Tuning a nanobody against a bacterial DUF2185 protein

The surface this nanobody covers, on a bacterial DUF2185 domain-containing protein, is made of strands bearing leucine and tyrosine side chains, together with loops rich in aspartate and glutamate. Every structure and binding effect described here comes from computation, with nothing measured.

Target sequence: MNVDPNRKAYVCIHVFDNTRPINLVSRPDGDWCFLCGEEHDDDASQYRVVGIGHLFDRDNSLLELKDLQPDWEAERAAPRGAWLRTRCEFDD

Starting nanobody: EVQLVESGGGLVQPGRSLTLSCAASGFTISRKRMGWYRQAPGKQRELVAAIHFISATLADSVKGRFTISRDNAKNSIYLQMNSLRPEDTALYYCAARDIKKDKNYWGQGTQVTVSS

This is the structural model for those sequences.
């Protein structure tokens, strides 16, 4: 287990309000973002901060992403589906 | 065709402020990783700031002085540069990463010169 359960995670408002499933998990610059994966505004009002442990407790299909490396993201087409991991940093 | 166009550079005295803008066309910046790089003559290009979703990162040398922001409605990002120093002198580039296409895009750059 390599993730402190009290570490900050950003969630989009749809994930926070449980109106859409978590289909995109991204680690830009080592942060953790748990997102619905659909288009919406990216302005700050559309995000919330939670403790990351609450997300893993809420949805055990996320547990396989505990080893998701900084500057990578994972996306799936549907809840409990297979994750596709891609690098999200600029290539040098 | 994707284009990134920087503006707002210029010659300013130390301690002053500038705002750089980068307008994108040919794609939508929402959910893309966007950033500002700079390159001084004879030096390697370095990351100044990046923004991806709500997550923003600044180089240590500019923390507390610079701020990056995104306006998806104008399809633009900005770099607010306060308390400018001579060492901030560089050509500043806007960058975008389209993760799904595995492609990076760069602007032509806007010059910032901080000098007495």
């Amino acid at each position: 287990m390599n993730v402190d359960p009290n570490r900050k995670a950003y969630v989009c408002i749809h994930v926070f309000d449980n109106t859409r499933p978590i289909n995109l998990v991204s680690r830009p610059d080592g942060d953790w973002c748990f997102l619905c994966g659909e288009e919406h505004d990216d302005d700050a009002s559309q995000y919330r901060v939670v403790g990351i442990g609450h997300l893993f407790d809420r949805d055990n299909s996320l547990l396989e992403l505990k080893d998701l490396q900084p500057d990578w993201e994972a996306e799936r087409a549907a809840p409990r589906g297979a994750w596709l991991r891609t690098r999200c940093e600029f290539d040098d | 065709e994707v284009q990134l166009v920087e503006s707002g550079g210029g010659l300013v005295q130390p301690g002053r402020s500038l705002t750089l803008s980068c307008a994108a066309s040919g794609f939508t910046i929402s959910r893309k990783r966007m950033g500002w790089y700079r390159q001084a003559p004879g030096k390697q290009r370095e990351l100044v700031a990046a923004i991806h979703f709500i997550s923003a990162t600044l180089a240590d040398s500019v923390k507390g002085r610079f701020t990056i922001s995104r306006d998806n409605a104008k399809n633009s990002i900005y770099l607010q540069m306060n308390s400018l120093r001579p060492e901030d002198t560089a050509l500043y580039y806007c960058a975008a990463r389209d993760i799904k296409k595995d492609k990076n895009y760069w602007g032509q750059g806007t010059q910032v010169t901080v000098s007495s």

Residues are numbered sequentially along each chain, without an antibody numbering scheme. Each variant is compared with the template, the best design up to that point.

What happens when the nanobody's third binding loop, CDR3, takes A96V and R97Y? The variant is far inferior by the score. In the template, Ala96 only grazes target Phe90, but Arg97 lies along target residues 88 to 90, hydrogen bonds to the backbone of Arg87 and Glu89, and forms a salt bridge with Asp91. Tyrosine cannot supply that charge, which may be why the variant has no reliable placement.

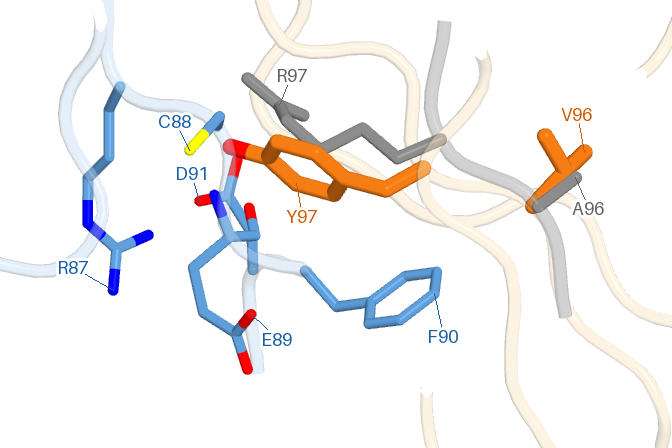
R97Y and A96V laid onto the template's pose near target Glu89, Phe90 and Asp91, with old side chains gray, new ones orange and the target's blue. In every panel, a dashed line is a polar contact in that particular model; a bond that most other predictions lack is treated as absent in the text.

How do R31H in CDR1 and H52I in CDR2 fare? A much weaker binder is expected. The template's Arg31 rests on target Gly37 and Glu39 and hydrogen bonds to the Gly37 backbone, while its His52 touches target Pro28 and Cys88. Histidine lacks arginine's reach and isoleucine lacks histidine's flat ring, but the new pose is too uncertain to show which matters.

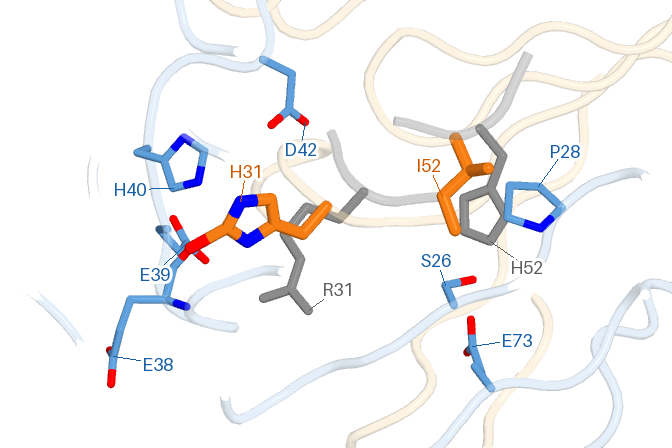
R31H and H52I with target Pro28, Glu39 and Asp42.

What about S30Y with R33H, both in CDR1? This pair is inferior by the score. The nanobody's Ser30 hydrogen bonds to target Glu39, and its Arg33 forms salt bridges with target Asp29 and Glu89. The variant cannot be placed with confidence, though a mostly neutral histidine is plausibly a poorer partner for those acids.

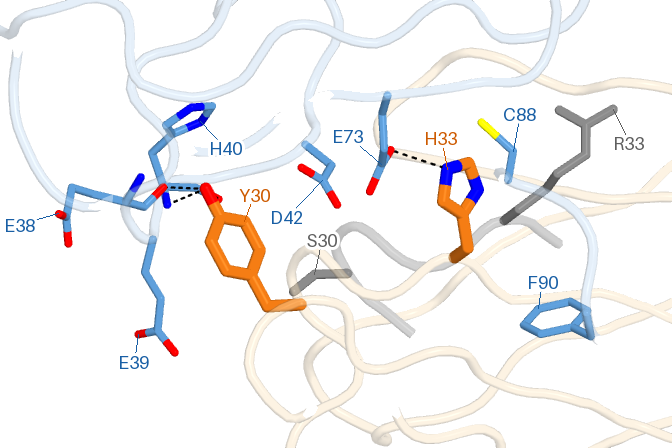
R33H and S30Y with target Glu39, Cys88 and Phe90.

Does R33V combined with K100D help or hurt? By the score, it is far inferior. Valine removes the charge that Arg33 offers to target Asp29 and Glu89, and aspartate puts an acid where Lys100 brushes target Glu75. No dependable pose emerges, and the loss of positive charge against an acidic surface is a likely cause.

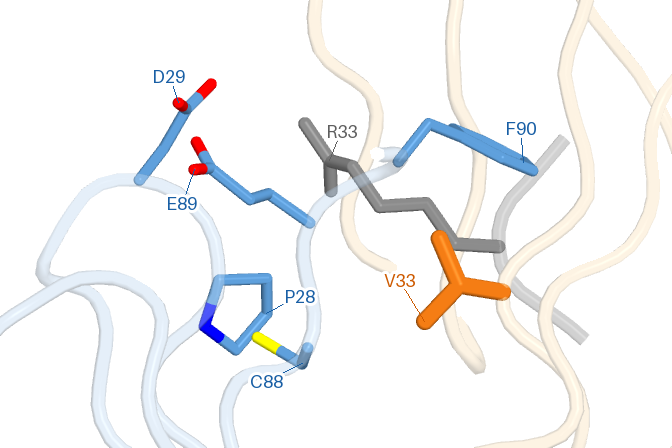
R33V with target Asp29, Glu89 and Phe90.

What follows from placing aspartates in CDR2 and CDR3, through S55D and N104D? The variant is expected to bind much more weakly, and its position is unresolved. The template's Ser55 sits against target Pro28 and hydrogen bonds to Asp31, while its Asn104 only skims target Phe90 and Asp91. Repulsion from the nearby acids is possible, but the two substitutions cannot be judged separately here.

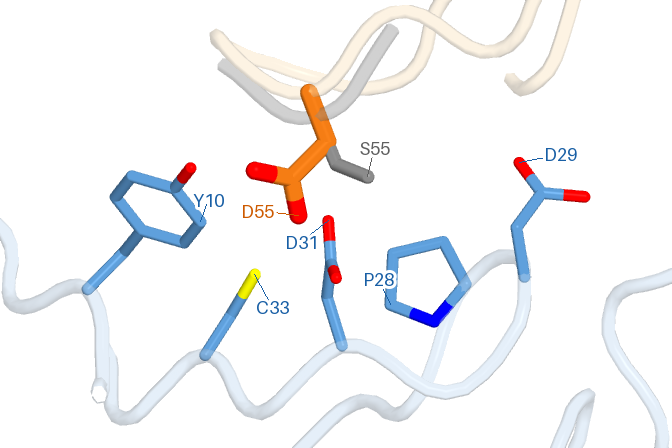
S55D laid onto the template's pose near target Pro28, Asp29 and Asp31.

How does R33T with S55L compare? It is far inferior by the score, with no trustworthy pose. Threonine cannot reproduce the salt bridges from Arg33 to target Asp29 and Glu89, and leucine has no hydroxyl to offer target Asp31. Either loss could contribute.

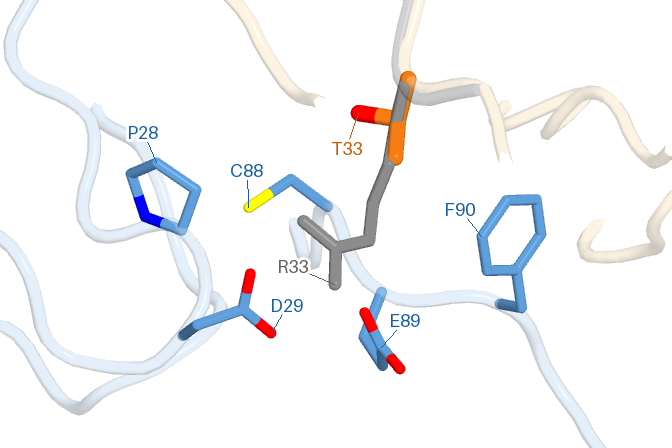
R33T laid onto the template's pose near target Asp29, Glu89 and Phe90.

What do R33K and F53L do together? They give what is expected to be a much stronger binder, which becomes the template. Lys33 stays against target Phe90 but lacks arginine's salt bridges. Where Phe53 touches target Leu24, Ser26, Leu35 and Tyr47, the smaller Leu53 meets Pro28, Cys33 and Leu35. Elsewhere, the nanobody's Arg97 gains a hydrogen bond to the target's Cys88 backbone, while its Ser55 and Thr57 lose theirs. Leucine may let the loops settle more comfortably, though neither substitution can take the credit alone.

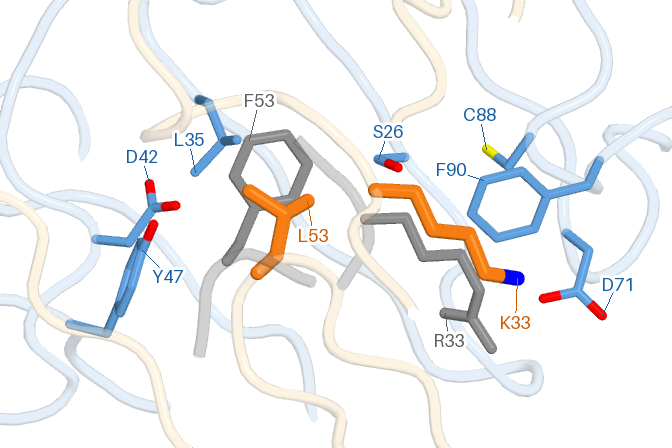
F53L and R33K with target Ser26, Leu35, Tyr47 and Phe90.

On this template, what comes of H52R with R97Y? The result is far inferior by the score and has no settled pose. A long, charged side chain replaces the histidine lying against target Pro28 and Cys88. The nanobody also gives up the arginine that hydrogen bonds along target residues 87 to 89, and an arginine at 52 apparently cannot compensate.

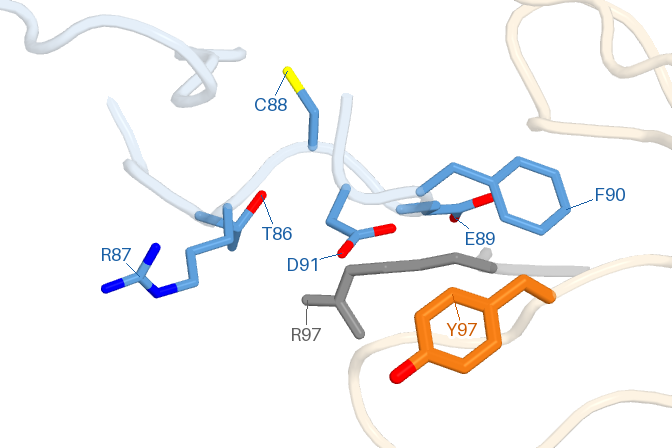
R97Y with target Arg87, Cys88, Glu89 and Phe90.

Where do R31P and I54D leave the design? It is expected to be a much weaker binder. In this template Arg31 forms salt bridges with target Glu73 and Glu75, and Ile54 nestles against target Tyr10, Asp31 and Tyr47. The variant's pose is uncertain, but proline removes the charge and constrains the loop, while aspartate probably suits neither the aromatic rings nor the neighbouring acid.

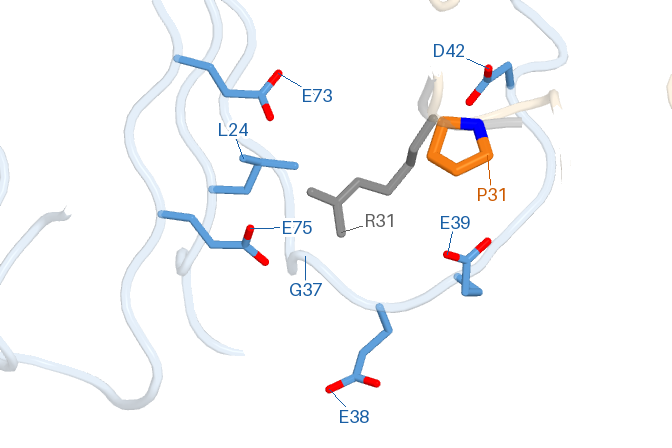
R31P laid onto the template's pose near target Gly37, Glu73 and Glu75.

What if CDR2 takes both L53M and S55H? The score rates this far inferior. Met53 keeps target Leu35 but loses leucine's contacts with Pro28 and Cys33. His55 touches target Pro28 and adds a hydrogen bond to Asp31, while the nanobody's Ile54 loses contact with that aspartate. The added bond seems not to make up for the lost packing.

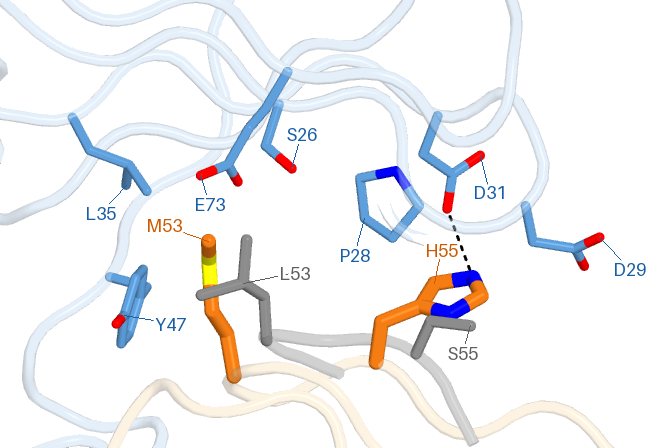
L53M and S55H with target Pro28, Asp31 and Leu35.

How does the design respond to I29N and N104Y? Much weaker binding is expected, and no clear placement is found. The template's Ile29 has no lasting contact with the target, so any effect there may come through the shape of CDR1. Its Asn104 lies against target Phe90, where tyrosine could be too bulky.

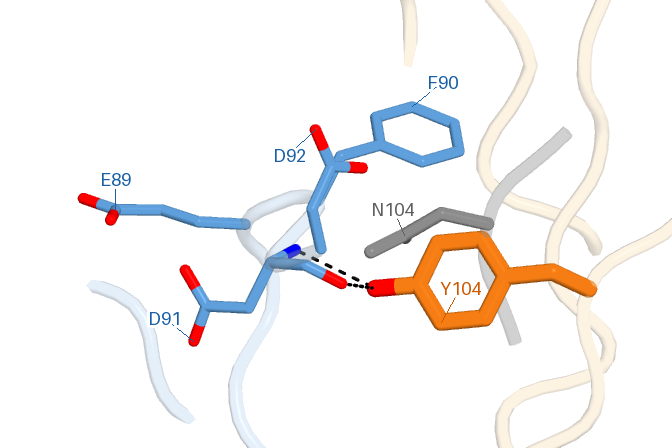
N104Y with target Phe90, Asp91 and Asp92.

What is the effect of G35Q with R97G? This variant is far inferior by the score. Glycine at 97 removes the whole side chain that holds target residues 87 to 90, and glutamine adds bulk where the nanobody's Gly35 just reaches target Phe90. Both could unseat that stretch, although there is no reliable pose to confirm it.

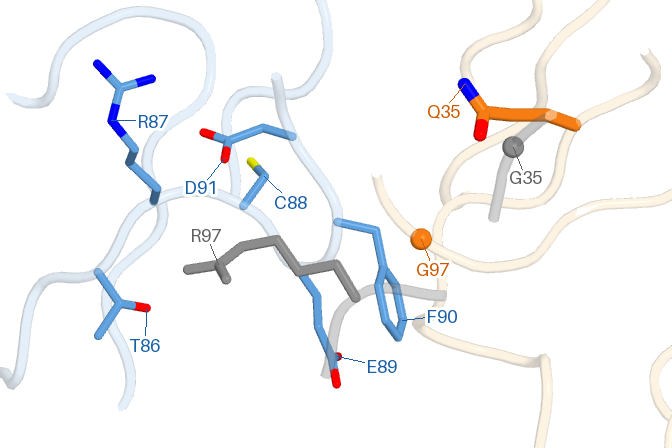
R97G and G35Q with target Cys88, Glu89 and Phe90.

And H52N paired with I99Y? The pair is expected to make a far weaker binder, again without a well-defined pose. Asparagine gives up the ring that meets target Pro28 and Cys88. The template's Ile99 fits against target Glu73, Thr86 and Cys88, a space that tyrosine may overfill.

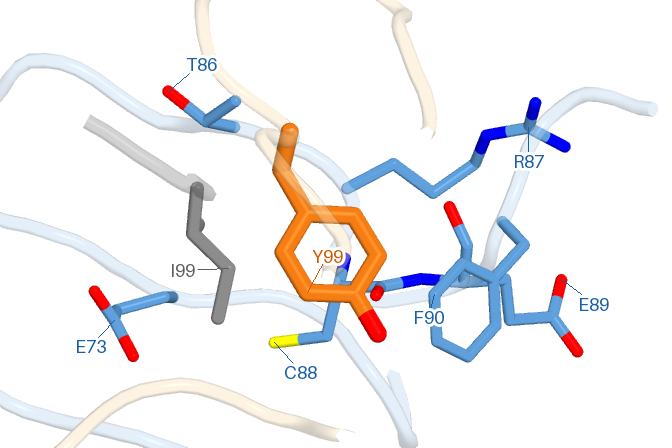
I99Y laid onto the template's pose near target Glu73, Thr86 and Cys88.

How do the hydrophobic substitutions S30I and R97L perform? They are inferior by the score. Ile30 loses serine's hydrogen bond to target Glu39. Leu97 still lies along target Cys88, Glu89 and Phe90, but its side chain cannot hydrogen bond to the backbone there. New bonds from the nanobody's Lys33 and Ser55 do not rescue the variant, suggesting that the lost polar contacts matter.

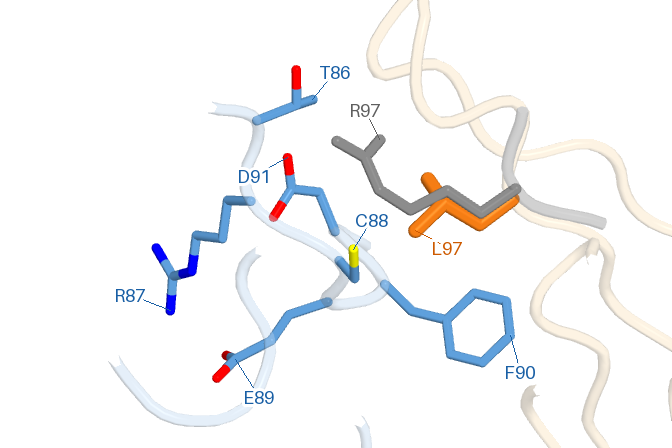
R97L with target Cys88, Glu89 and Phe90.

What happens when CDR3 takes I99S and N104D? The variant is superior by the score and becomes the template. Ser99 trades isoleucine's broader packing for a hydrogen bond to target Thr86. Asp104 keeps contact with target Phe90 and hydrogen bonds to the Asp91 backbone, despite the like charge nearby. The nanobody also gains a salt bridge from Lys33 to target Glu89, and hydrogen bonds from Asn72 and the Arg31 backbone to target Asp42. Since N104D fares badly alongside S55D, its partner or template appears to matter.

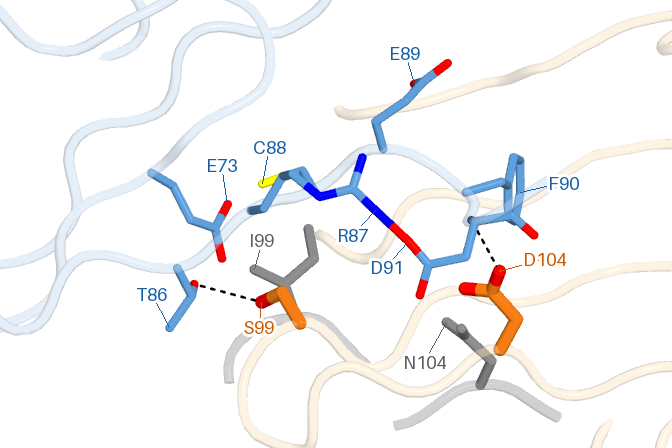
I99S and N104D with target Thr86, Phe90 and Asp91.

What do the slightly longer side chains of S55N and D104E bring? A weaker binder is expected. Glu104 makes the same contacts as aspartate, and Asn55 adds a hydrogen bond to target Asp31, although the nanobody's Ile54 loses touch with that residue. The contacts do not clearly explain the decline.

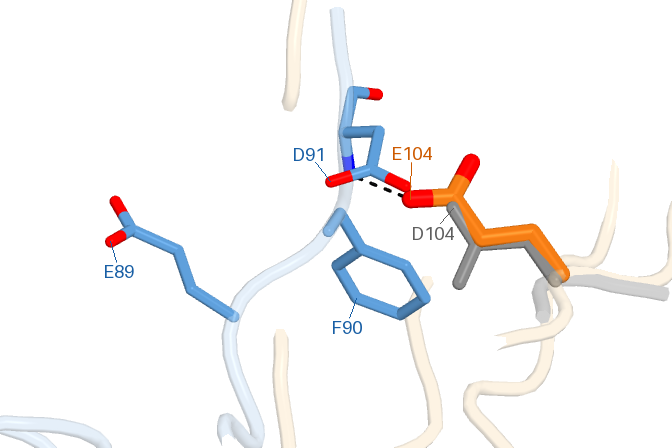
D104E with target Glu89, Phe90 and Asp91.

How do two leucines, R31L and D104L, compare with the template? They are inferior by the score. Leu31 touches target Leu24 and Gly37, but the hydrogen bonds to Asp42 and the Glu38 backbone disappear. Leu104 keeps target Phe90 and loses the bond to the Asp91 backbone. Nonpolar contact seems a poor exchange for hydrogen bonds to these loops.

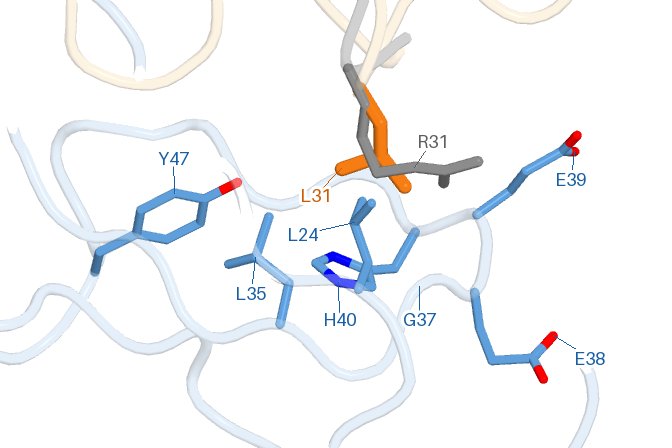
R31L with target Leu24, Gly37 and Glu38.

The best design overall carries R33K, F53L, I99S and N104D. It is far superior to the start by the score, and its interface is predicted with confidence.

Its sequence: EVQLVESGGGLVQPGRSLTLSCAASGFTISRKKMGWYRQAPGKQRELVAAIHLISATLADSVKGRFTISRDNAKNSIYLQMNSLRPEDTALYYCAARDSKKDKDYWGQGTQVTVSS

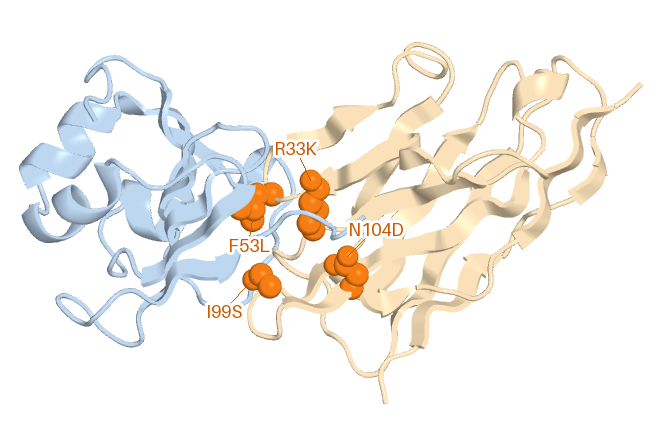
The whole final complex, with the target pale blue, the nanobody pale orange and the side chains that differ from the start as orange spheres.

What, then, does this target want from a binder? The predictions favor long, positive side chains facing its acidic loops: Arg31 at the backbone of target Glu38, Lys33 beside target Glu89 and Phe90, and Arg97 along target residues 87 to 91. In CDR2 they favor His52 against target Pro28 and Cys88, Leu53 against target Cys33 and Leu35, Ile54 against target Tyr10 and Tyr47, and a small serine at 55. In CDR3 they favor short hydrogen-bonding residues, with Ser99 at target Thr86 and Asp104 at the backbone of target Asp91.

The predictions disfavor variants that remove the positive charge at binder positions 31, 33 or 97, replace His52, put acids at 54 or 55, or add bulk at 55, 99 or 104. Because the substitutions all come in pairs, each preference at a single position remains an inference.